# Fitting a minibinder to a Fur family regulator

A lone tryptophan sits in a loop of this target, a Fur family transcriptional regulator from Desulfitibacter. Its broad aromatic ring belongs to a site that mixes helices, strands and loops. An 85-residue minibinder was edited against this protein, with each set of substitutions made on the best design so far. Every structure and outcome described here was computed, and none was measured.

Target sequence: MNNNTAIKILDGVGLKKTPGRIALMDILLEAKNPMTQQEIMKKLSKVKLNYVSIYRSLETFVQVGIIHRVESGDRIWRFALGSEKKQGHDHPHFTCRECGITECLDGIGIPITIPLRKGYTVERKELYLKGLCPKCSG

Starting binder: DRLQNEVYDLQDAMRAKFREILPRDGLAPEIEALLDALAKQWNDAQEDVAGRDPKIPKNRPIYRAAQATLKSVIAQLNAVRAALQ

Predicted complex (target, then binder):
């Protein structure tokens, strides 16, 4: 009954609508941030998917163009919708360099104004912060 | 940093090896189960080092453990590749 958006996207690229692909698409559609495979696995913990199946699905989704890989400076691949989504990631992201926790800093805009020449359209701003989280700052 | 570069090189080799082996479904169930266990070990090693600066002393044993795990996974993937002819 639900998952109409995920089903439409999978149909639009000719992919079989397996329960695992639908669940994966739902997670990516709801994501505020680009997600690592690890983060995706945590959200799929109640679904019987193995790591190989998720890896293959992500590779297939990249190949058909419905998601893309995002590099975030820590050399871990993250995945985000690469089709009709416009400016879904306009919040800063913080990574603690000691414990590795990564957070989306909701409610804080990216406070950078760039004086561009007339004719430019900014579709996405991304800001990544590195430092120590409150627990690691002591 | 030499340890960090070694772990990154192993991660790159890991991605290449998996891309060689996993292009299709249809592998024997025993091979699929082994590949899933190896992919889990790979994912866990990546999680352990993700975002961590290896120059912080507390993070160096974590990087050494990830290095050891990735070496073991690559060796096992090589054996799987050989078994697949």
């Amino acid at each position: 009954m639900n998952n109409n958006t995920a089903i439409k996207i999978l149909d639009g690229v000719g992919l079989k609508k397996t329960p695992g692909r639908i669940a994966l698409m739902d997670i990516l559609l709801e994501a505020k941030n680009p997600m690592t495979q690890q983060e995706i696995m945590k959200k799929l913990s109640k679904v019987k998917l193995n790591y190989v199946s998720i890896y293959r699905s992500l590779e297939t989704f990249v190949q058909v163009g419905i998601i893309h890989r995002v590099e975030s400076g820590d050399r871990i691949w993250r995945f985000a919708l690469g089709s009709e989504k416009k400016q879904g990631h306009d919040h800063p992201h913080f990574t603690c360099r000691e414990c590795g926790i990564t957070e989306c800093l909701d409610g804080i805009g990216i406070p950078i104004t760039i004086p561009l020449r007339k004719g430019y359209t900014v579709e996405r701003k991304e800001l990544y912060l590195k430092g120590l989280c409150p627990k690691c700052s002591g | 940093d030499r340890l960090q570069n070694e772990v990154y090189d192993l991660q790159d080799a890991m991605r290449a090896k998996f891309r060689e082996i996993l292009p299709r479904d249809g592998l024997a169930p025993e091979i699929e189960a082994l590949l899933d266990a190896l992919a889990k070990q790979w994912n866990d090693a990546q999680e352990d080092v993700a975002g961590r600066d290896p120059k912080i002393p507390k993070n160096r044993p974590i990087y050494r453990a990830a290095q050891a795990t990735l070496k073991s996974v690559i060796a096992q993937l090589n054996a799987v590749r050989a078994a697949l002819q």

## 1. R15F/D36N

The first design replaced an arginine in binder helix 1 with phenylalanine and neutralized an aspartate in helix 2. The starting binder had no reliable placement on the target, so neither old residue had assignable contacts. The variant ranked lower. Its placement was also uncertain, leaving no structural explanation.

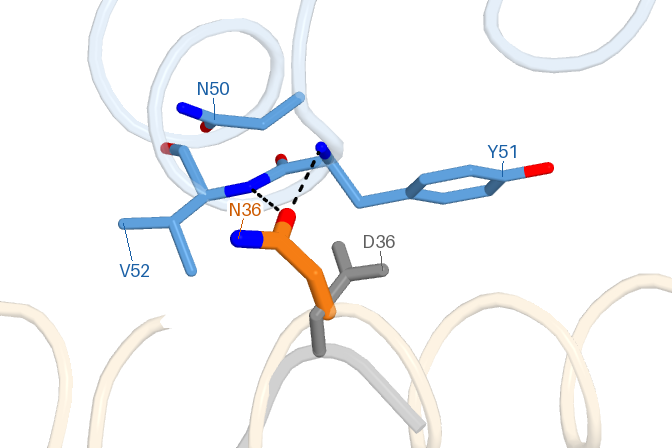
Binder substitution D36N, with the old side chain in gray, the new one in orange, and target N50, Y51 and V52 in blue. These views use one predicted model apiece and draw its polar contacts as dashes; the discussion ignores those that don't recur across predictions.

## 2. L27P/R52S

Two binder loop residues without known partners, L27 and R52, became a rigid proline and a small serine. This design scored below the start. The prediction still could not settle on a pose, so the cause is unclear.

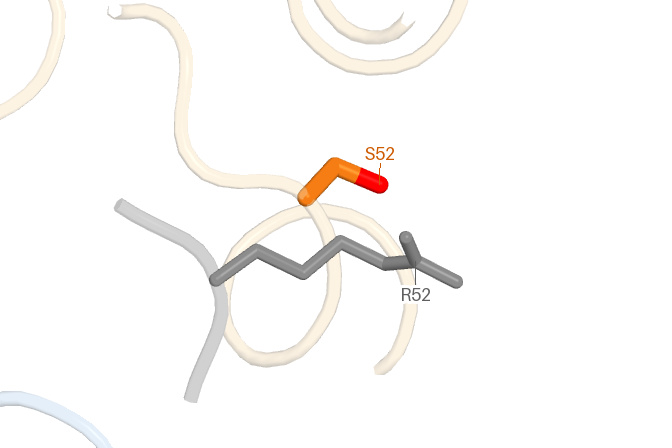
Binder substitution R52S, with no target residue near enough to draw.

## 3. E32D/A50L

Binder E32 in helix 2 was shortened to aspartate, and loop residue A50 was enlarged to leucine. Neither had defined contacts. The ranking hardly moved, no dependable pose emerged, and the starting sequence was kept.

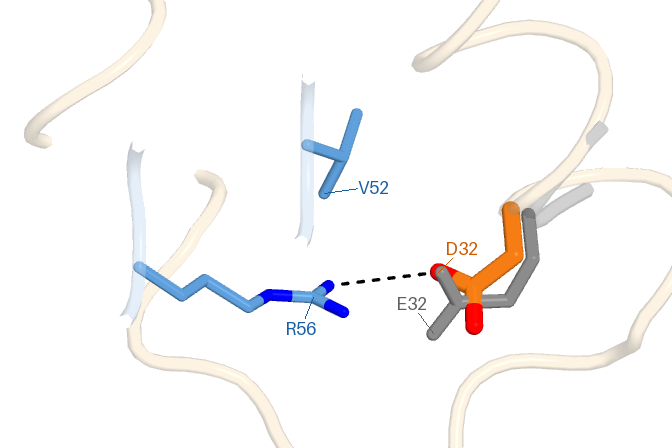
Binder substitution E32D with target V52 and R56.

## 4. W42M/Q46V

In binder helix 2, W42 and Q46, also without established partners, became methionine and valine. The result ranked about level with the start, which remained the best design so far. M42 found no consistent contact, and V46 only grazed target I76.

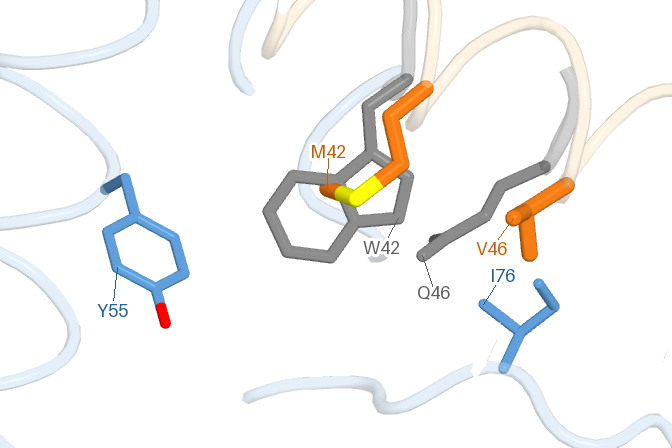
Binder substitutions W42M/Q46V with target Y55 and I76.

## 5. A39M/N59D

Binder A39 in helix 2 became methionine, and N59 in helix 3 became aspartate. No contacts could be assigned to either old residue. This design ranked far higher and became the best design so far.

M39 lay against target Y51 and Y55, while D59 made no lasting contact. A flexible, nonpolar methionine can mold itself to aromatic rings that alanine cannot easily reach. It probably anchored the binder, although the substitutions were not tested separately.

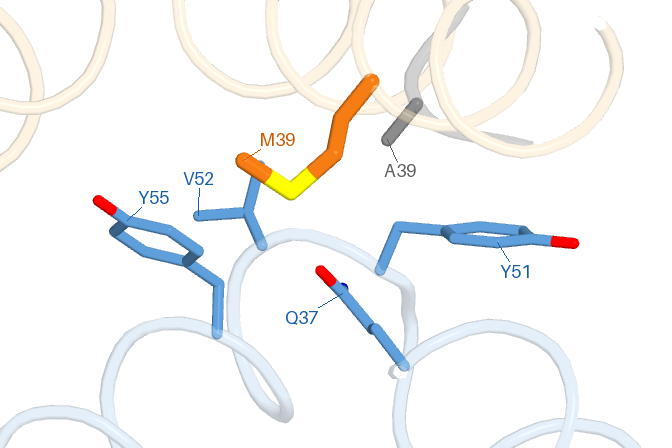
Binder substitution A39M with target Q37, Y51, V52 and Y55.

## 6. R15F/L22F

Phenylalanine replaced two residues in binder helix 1. R15 had formed a salt bridge with target E71, hydrogen-bonded to the backbone of target R75 and rested on target W77. L22 had touched target V52 and Y55, with a backbone hydrogen bond to target R56.

The modelled interface deteriorated sharply. The binder shifted, with F15 meeting target Y55 and F22 meeting target V52, Y55 and R56. Phenylalanine cannot reproduce arginine's polar bonds, which may have released helix 1 from its earlier position.

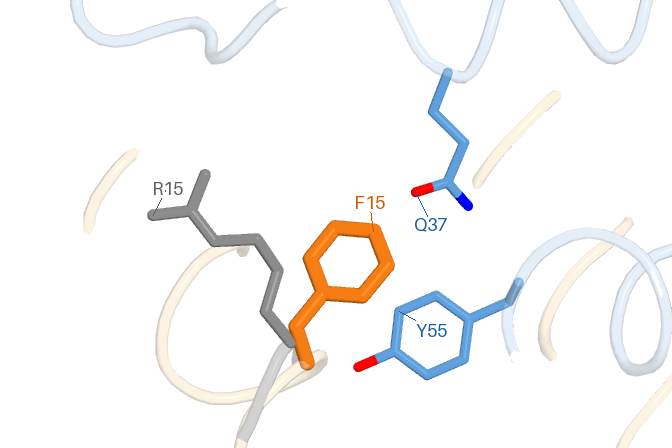
Binder substitution R15F with target Q37 and Y55.

## 7. R15W/L22Q

Next, binder R15, beside the target's tryptophan loop, became tryptophan itself, and L22, against target V52 and Y55, became glutamine. The calculation strongly disfavored the pair, and the binder no longer had a reliable pose. Losing a charged contact while putting a polar amide on a nonpolar patch plausibly undermined both ends of this stretch of helix.

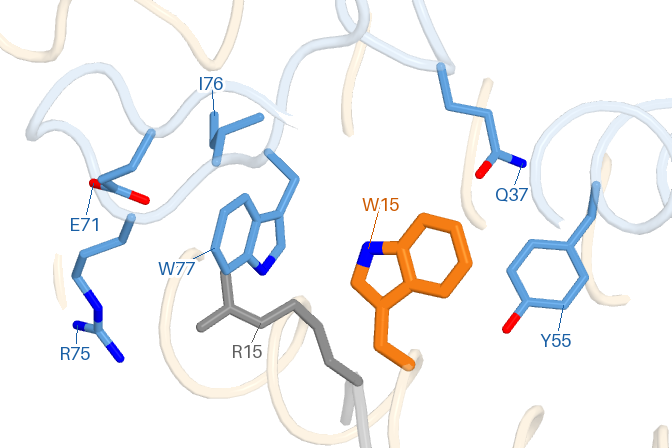
Binder substitution R15W with target residues including E71, R75 and W77.

## 8. N43L/A50R

Binder N43 became leucine and A50 became arginine. N43 had touched target Q37, Q38 and Y51 and hydrogen-bonded to the Q38 backbone, while A50 had only brushed target I76 and R78. The design scored above its parent, and both substitutions were carried forward.

L43 stayed against target Q37 and Y51. R50 lay along target I76, formed a salt bridge with target E39 and hydrogen-bonded to the backbone of target G100. These gains apparently outweighed its proximity to the positive target R78 and the loss of binder E47's polar bonds to target Q38 and K42.

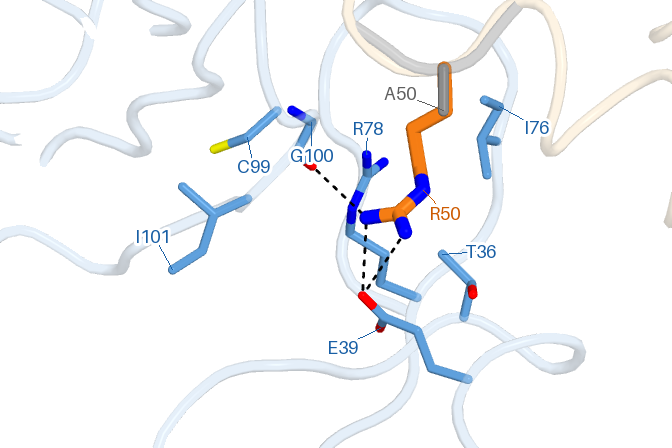
Binder substitution A50R with target residues including E39, I76, R78 and G100.

## 9. L43N/R50K

Binder L43, on target Q37 and Y51, reverted to asparagine, and R50, paired with target E39, became lysine. The ranking was essentially unchanged, so design 8 was kept.

N43 recovered its hydrogen bond to the target Q38 backbone, and K50 retained contact with target I76 and the salt bridge to target E39. This variant differed from design 5 only by lysine at position 50, suggesting that a long, positive side chain there explained most of design 8's gain.

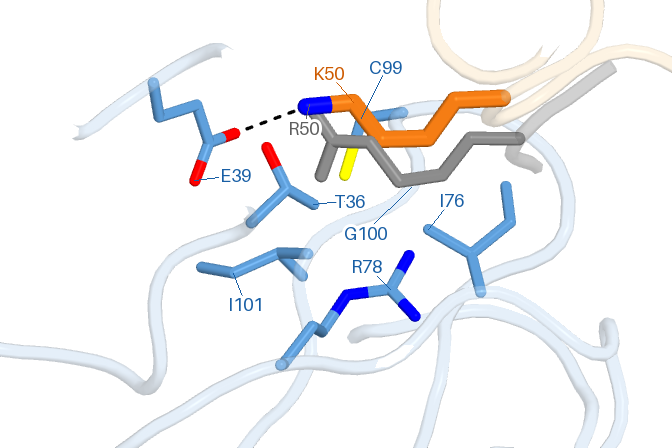
Binder substitution R50K with target residues including E39, I76 and G100.

## 10. L35F/R52E

Binder L35, which skimmed target V52, became phenylalanine, and R52, with no regular partner, became glutamate. The design ranked lower. F35 gained no more contact than leucine had, and E52 stayed unengaged. Elsewhere, binder Q11 and R15 stopped packing against target R75 while other bonds formed, so the contacts offer no clear explanation.

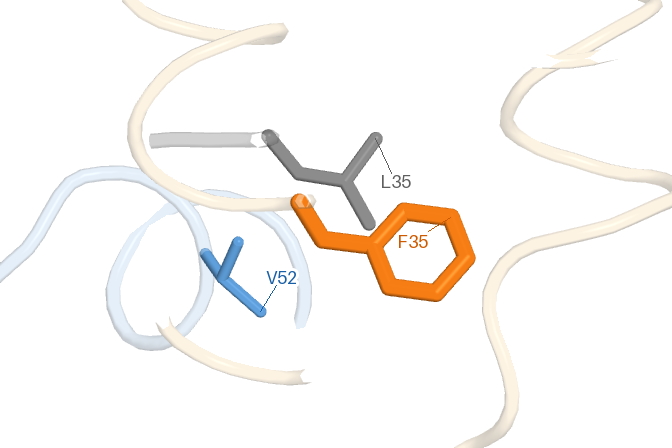
Binder substitution L35F with target V52.

## 11. L35K/G51H

Lysine replaced binder L35, at the edge of target V52, and histidine replaced G51, which lightly touched target C96, R97 and E98. The pair was predicted to destabilize the complex greatly.

K35 sat near target R56, where like charges would be expected to repel. H51 only grazed target R97 and E98, though losing glycine's flexibility may also have strained the binder loop.

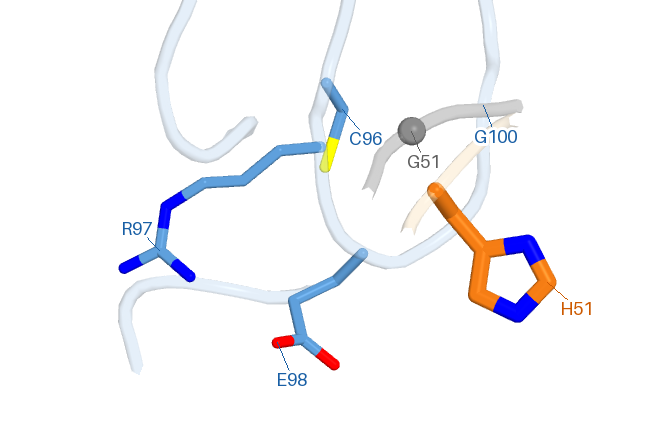
Binder substitution G51H with target C96, R97, E98 and G100.

## 12. L27Y/R50H

Binder L27, in glancing contact with target R56, became tyrosine, and R50, which reached target E39, I76 and G100, became histidine. This scored below the best design so far.

Y27 remained peripheral. H50 touched target D74 and I76 but lacked arginine's polar bonds, probably because histidine is shorter and mostly neutral. Binder R52 took up a salt bridge with target E39, apparently without making up the difference.

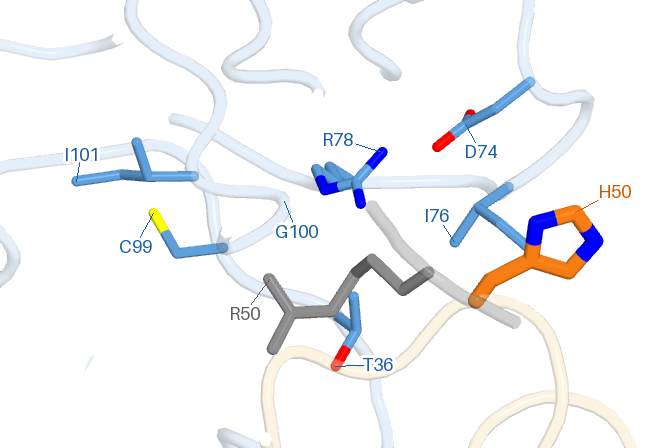
Binder substitution R50H with target residues including D74, I76 and G100.

## 13. R50L/I56L

Leucine replaced both binder R50, the partner of target E39, and I56, a loop residue with no persistent contact. The calculation disfavored the change. L50 kept only the packing against target I76, and L56 stayed off the interface. The missing polar bonds are a likely cause, although binder helix 2 also lost some packing.

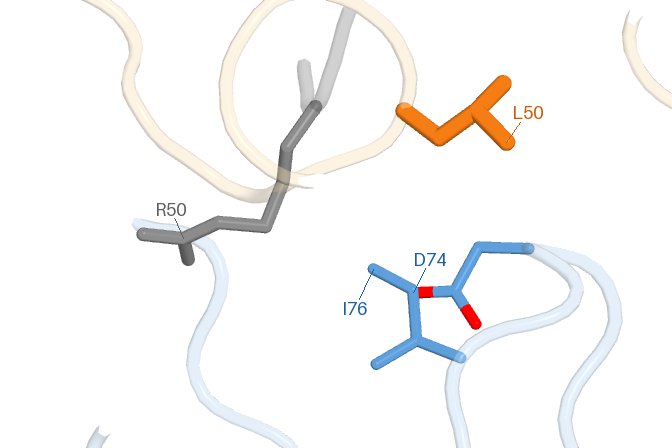
Binder substitution R50L with target D74 and I76.

## 14. R50M/G51D

Binder R50, spanning target E39, I76 and G100, became methionine, while G51, at the fringe of target C96 to E98, became aspartate. The modelled interface deteriorated. M50 touched only target I76, and D51 had no stable partner. Length without charge seems insufficient at position 50, though replacing the glycine may have contributed.

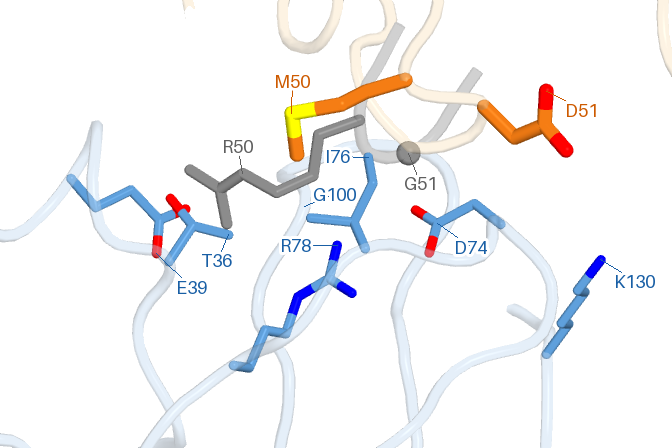
Binder substitutions R50M/G51D with target residues including E39, I76 and G100.

## 15. M39V/R50I

Binder M39, nestled against target Y51, V52 and Y55, became valine, and R50, bridged to target E39, became isoleucine. The design ranked far lower and had no trustworthy pose. Valine is probably too short to fill methionine's space and is less suited to a helix, while isoleucine cannot form a salt bridge. Two anchors may have gone at once.

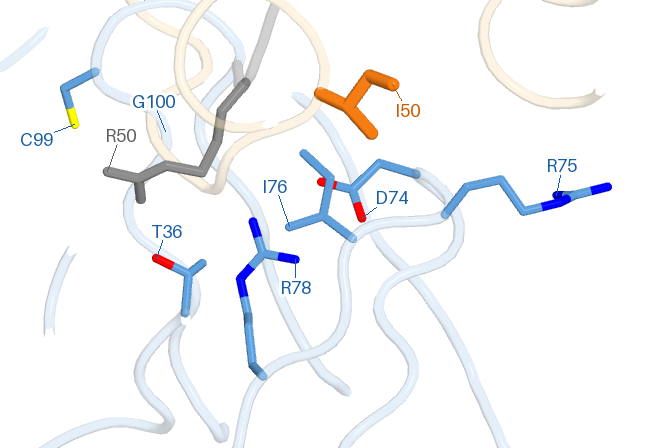
Binder substitution R50I with target residues including D74, I76 and R78.

## 16. E32R/W42Y

In binder helix 2, arginine replaced E32, which had a salt bridge to target R56, and tyrosine replaced W42, which leaned on target Y55. The result scored far below the best design so far.

Neither new residue held a target contact, and binder M39 lost touch with target V52. Charge reversal removed an attraction, and the smaller ring probably fitted less well, but their shares cannot be separated.

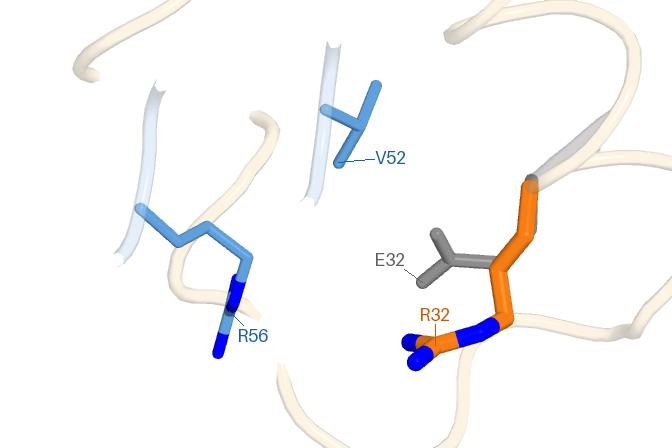
Binder substitution E32R with target V52 and R56.

## 17. D12G/L43K

Binder D12, salt-bridged to target R75, became glycine, and L43, against target Q37 and Y51, became lysine. A large destabilization of the complex was predicted.

K43 kept both neighbors and added a hydrogen bond to target Q37. G12 lost the salt bridge, and binder Q11 also let go of target R75. The glycine, which tends to loosen helices, is the likelier cause, although a charge at position 43 could carry its own cost.

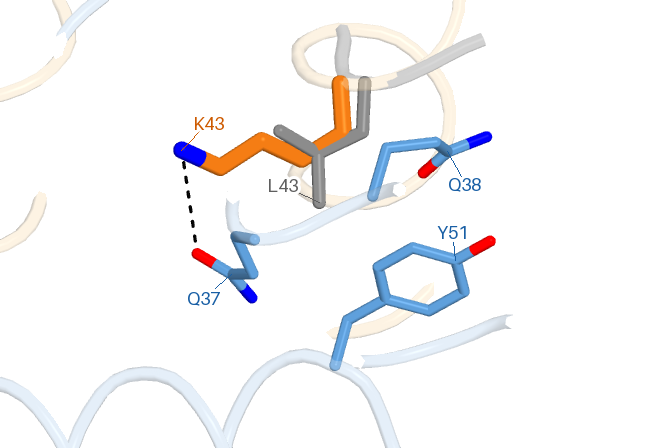
Binder substitution L43K with target Q37, Q38 and Y51.

## 18. F18N/R19K

Binder F18, which brushed target Y55, became asparagine. R19, resting on target W77 near the positive target R69, became lysine. The calculation heavily disfavored this design.

Both new residues merely skimmed target Y55, and position 19 lost target W77. Binder Q11, R15 and W42 lost packing too. Arginine's flat end may suit the tryptophan ring better than lysine does, and F18 may have supported the binder's own fold.

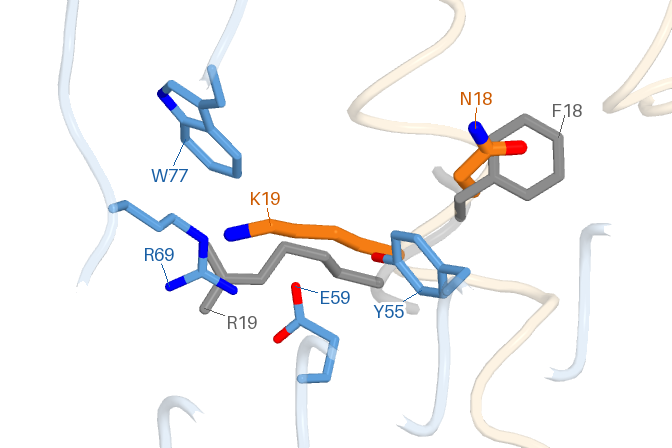
Binder substitutions F18N/R19K with target Y55, E59, R69 and W77.

## What this target wants from a binder

The best design overall was design 8, carrying A39M/N43L/A50R/N59D. It ranked far higher than the start and had a confidently predicted interface.

Final binder: DRLQNEVYDLQDAMRAKFREILPRDGLAPEIEALLDALMKQWLDAQEDVRGRDPKIPKDRPIYRAAQATLKSVIAQLNAVRAALQ

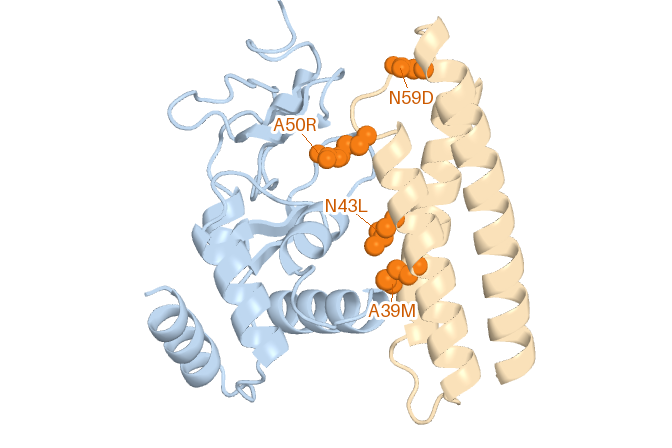
The whole final complex, with the target in pale blue, the binder in pale orange and side chains that differ from the start as orange spheres.

The predictions favor a nonpolar center, with binder M39, flanked by L22 and W42, covering target Y51, V52 and Y55. Around it they favor complementary charges: binder D12 for target R75, binder E32 for target R56, and arginine or lysine at binder position 50 for target E39. Binder arginines at 15 and 19 appear to suit target W77, while binder position 43 seems to accept leucine or asparagine.

The calculations disfavored designs that shortened binder M39, removed the charge at position 50, put aromatic rings at position 15, or placed positive residues at 32 or 35, toward target R56. Because substitutions came in pairs, these individual preferences are inferences. Together they point to a binder that covers the target's two interface tyrosines with sizable hydrophobic side chains and meets the surrounding charges with their opposites.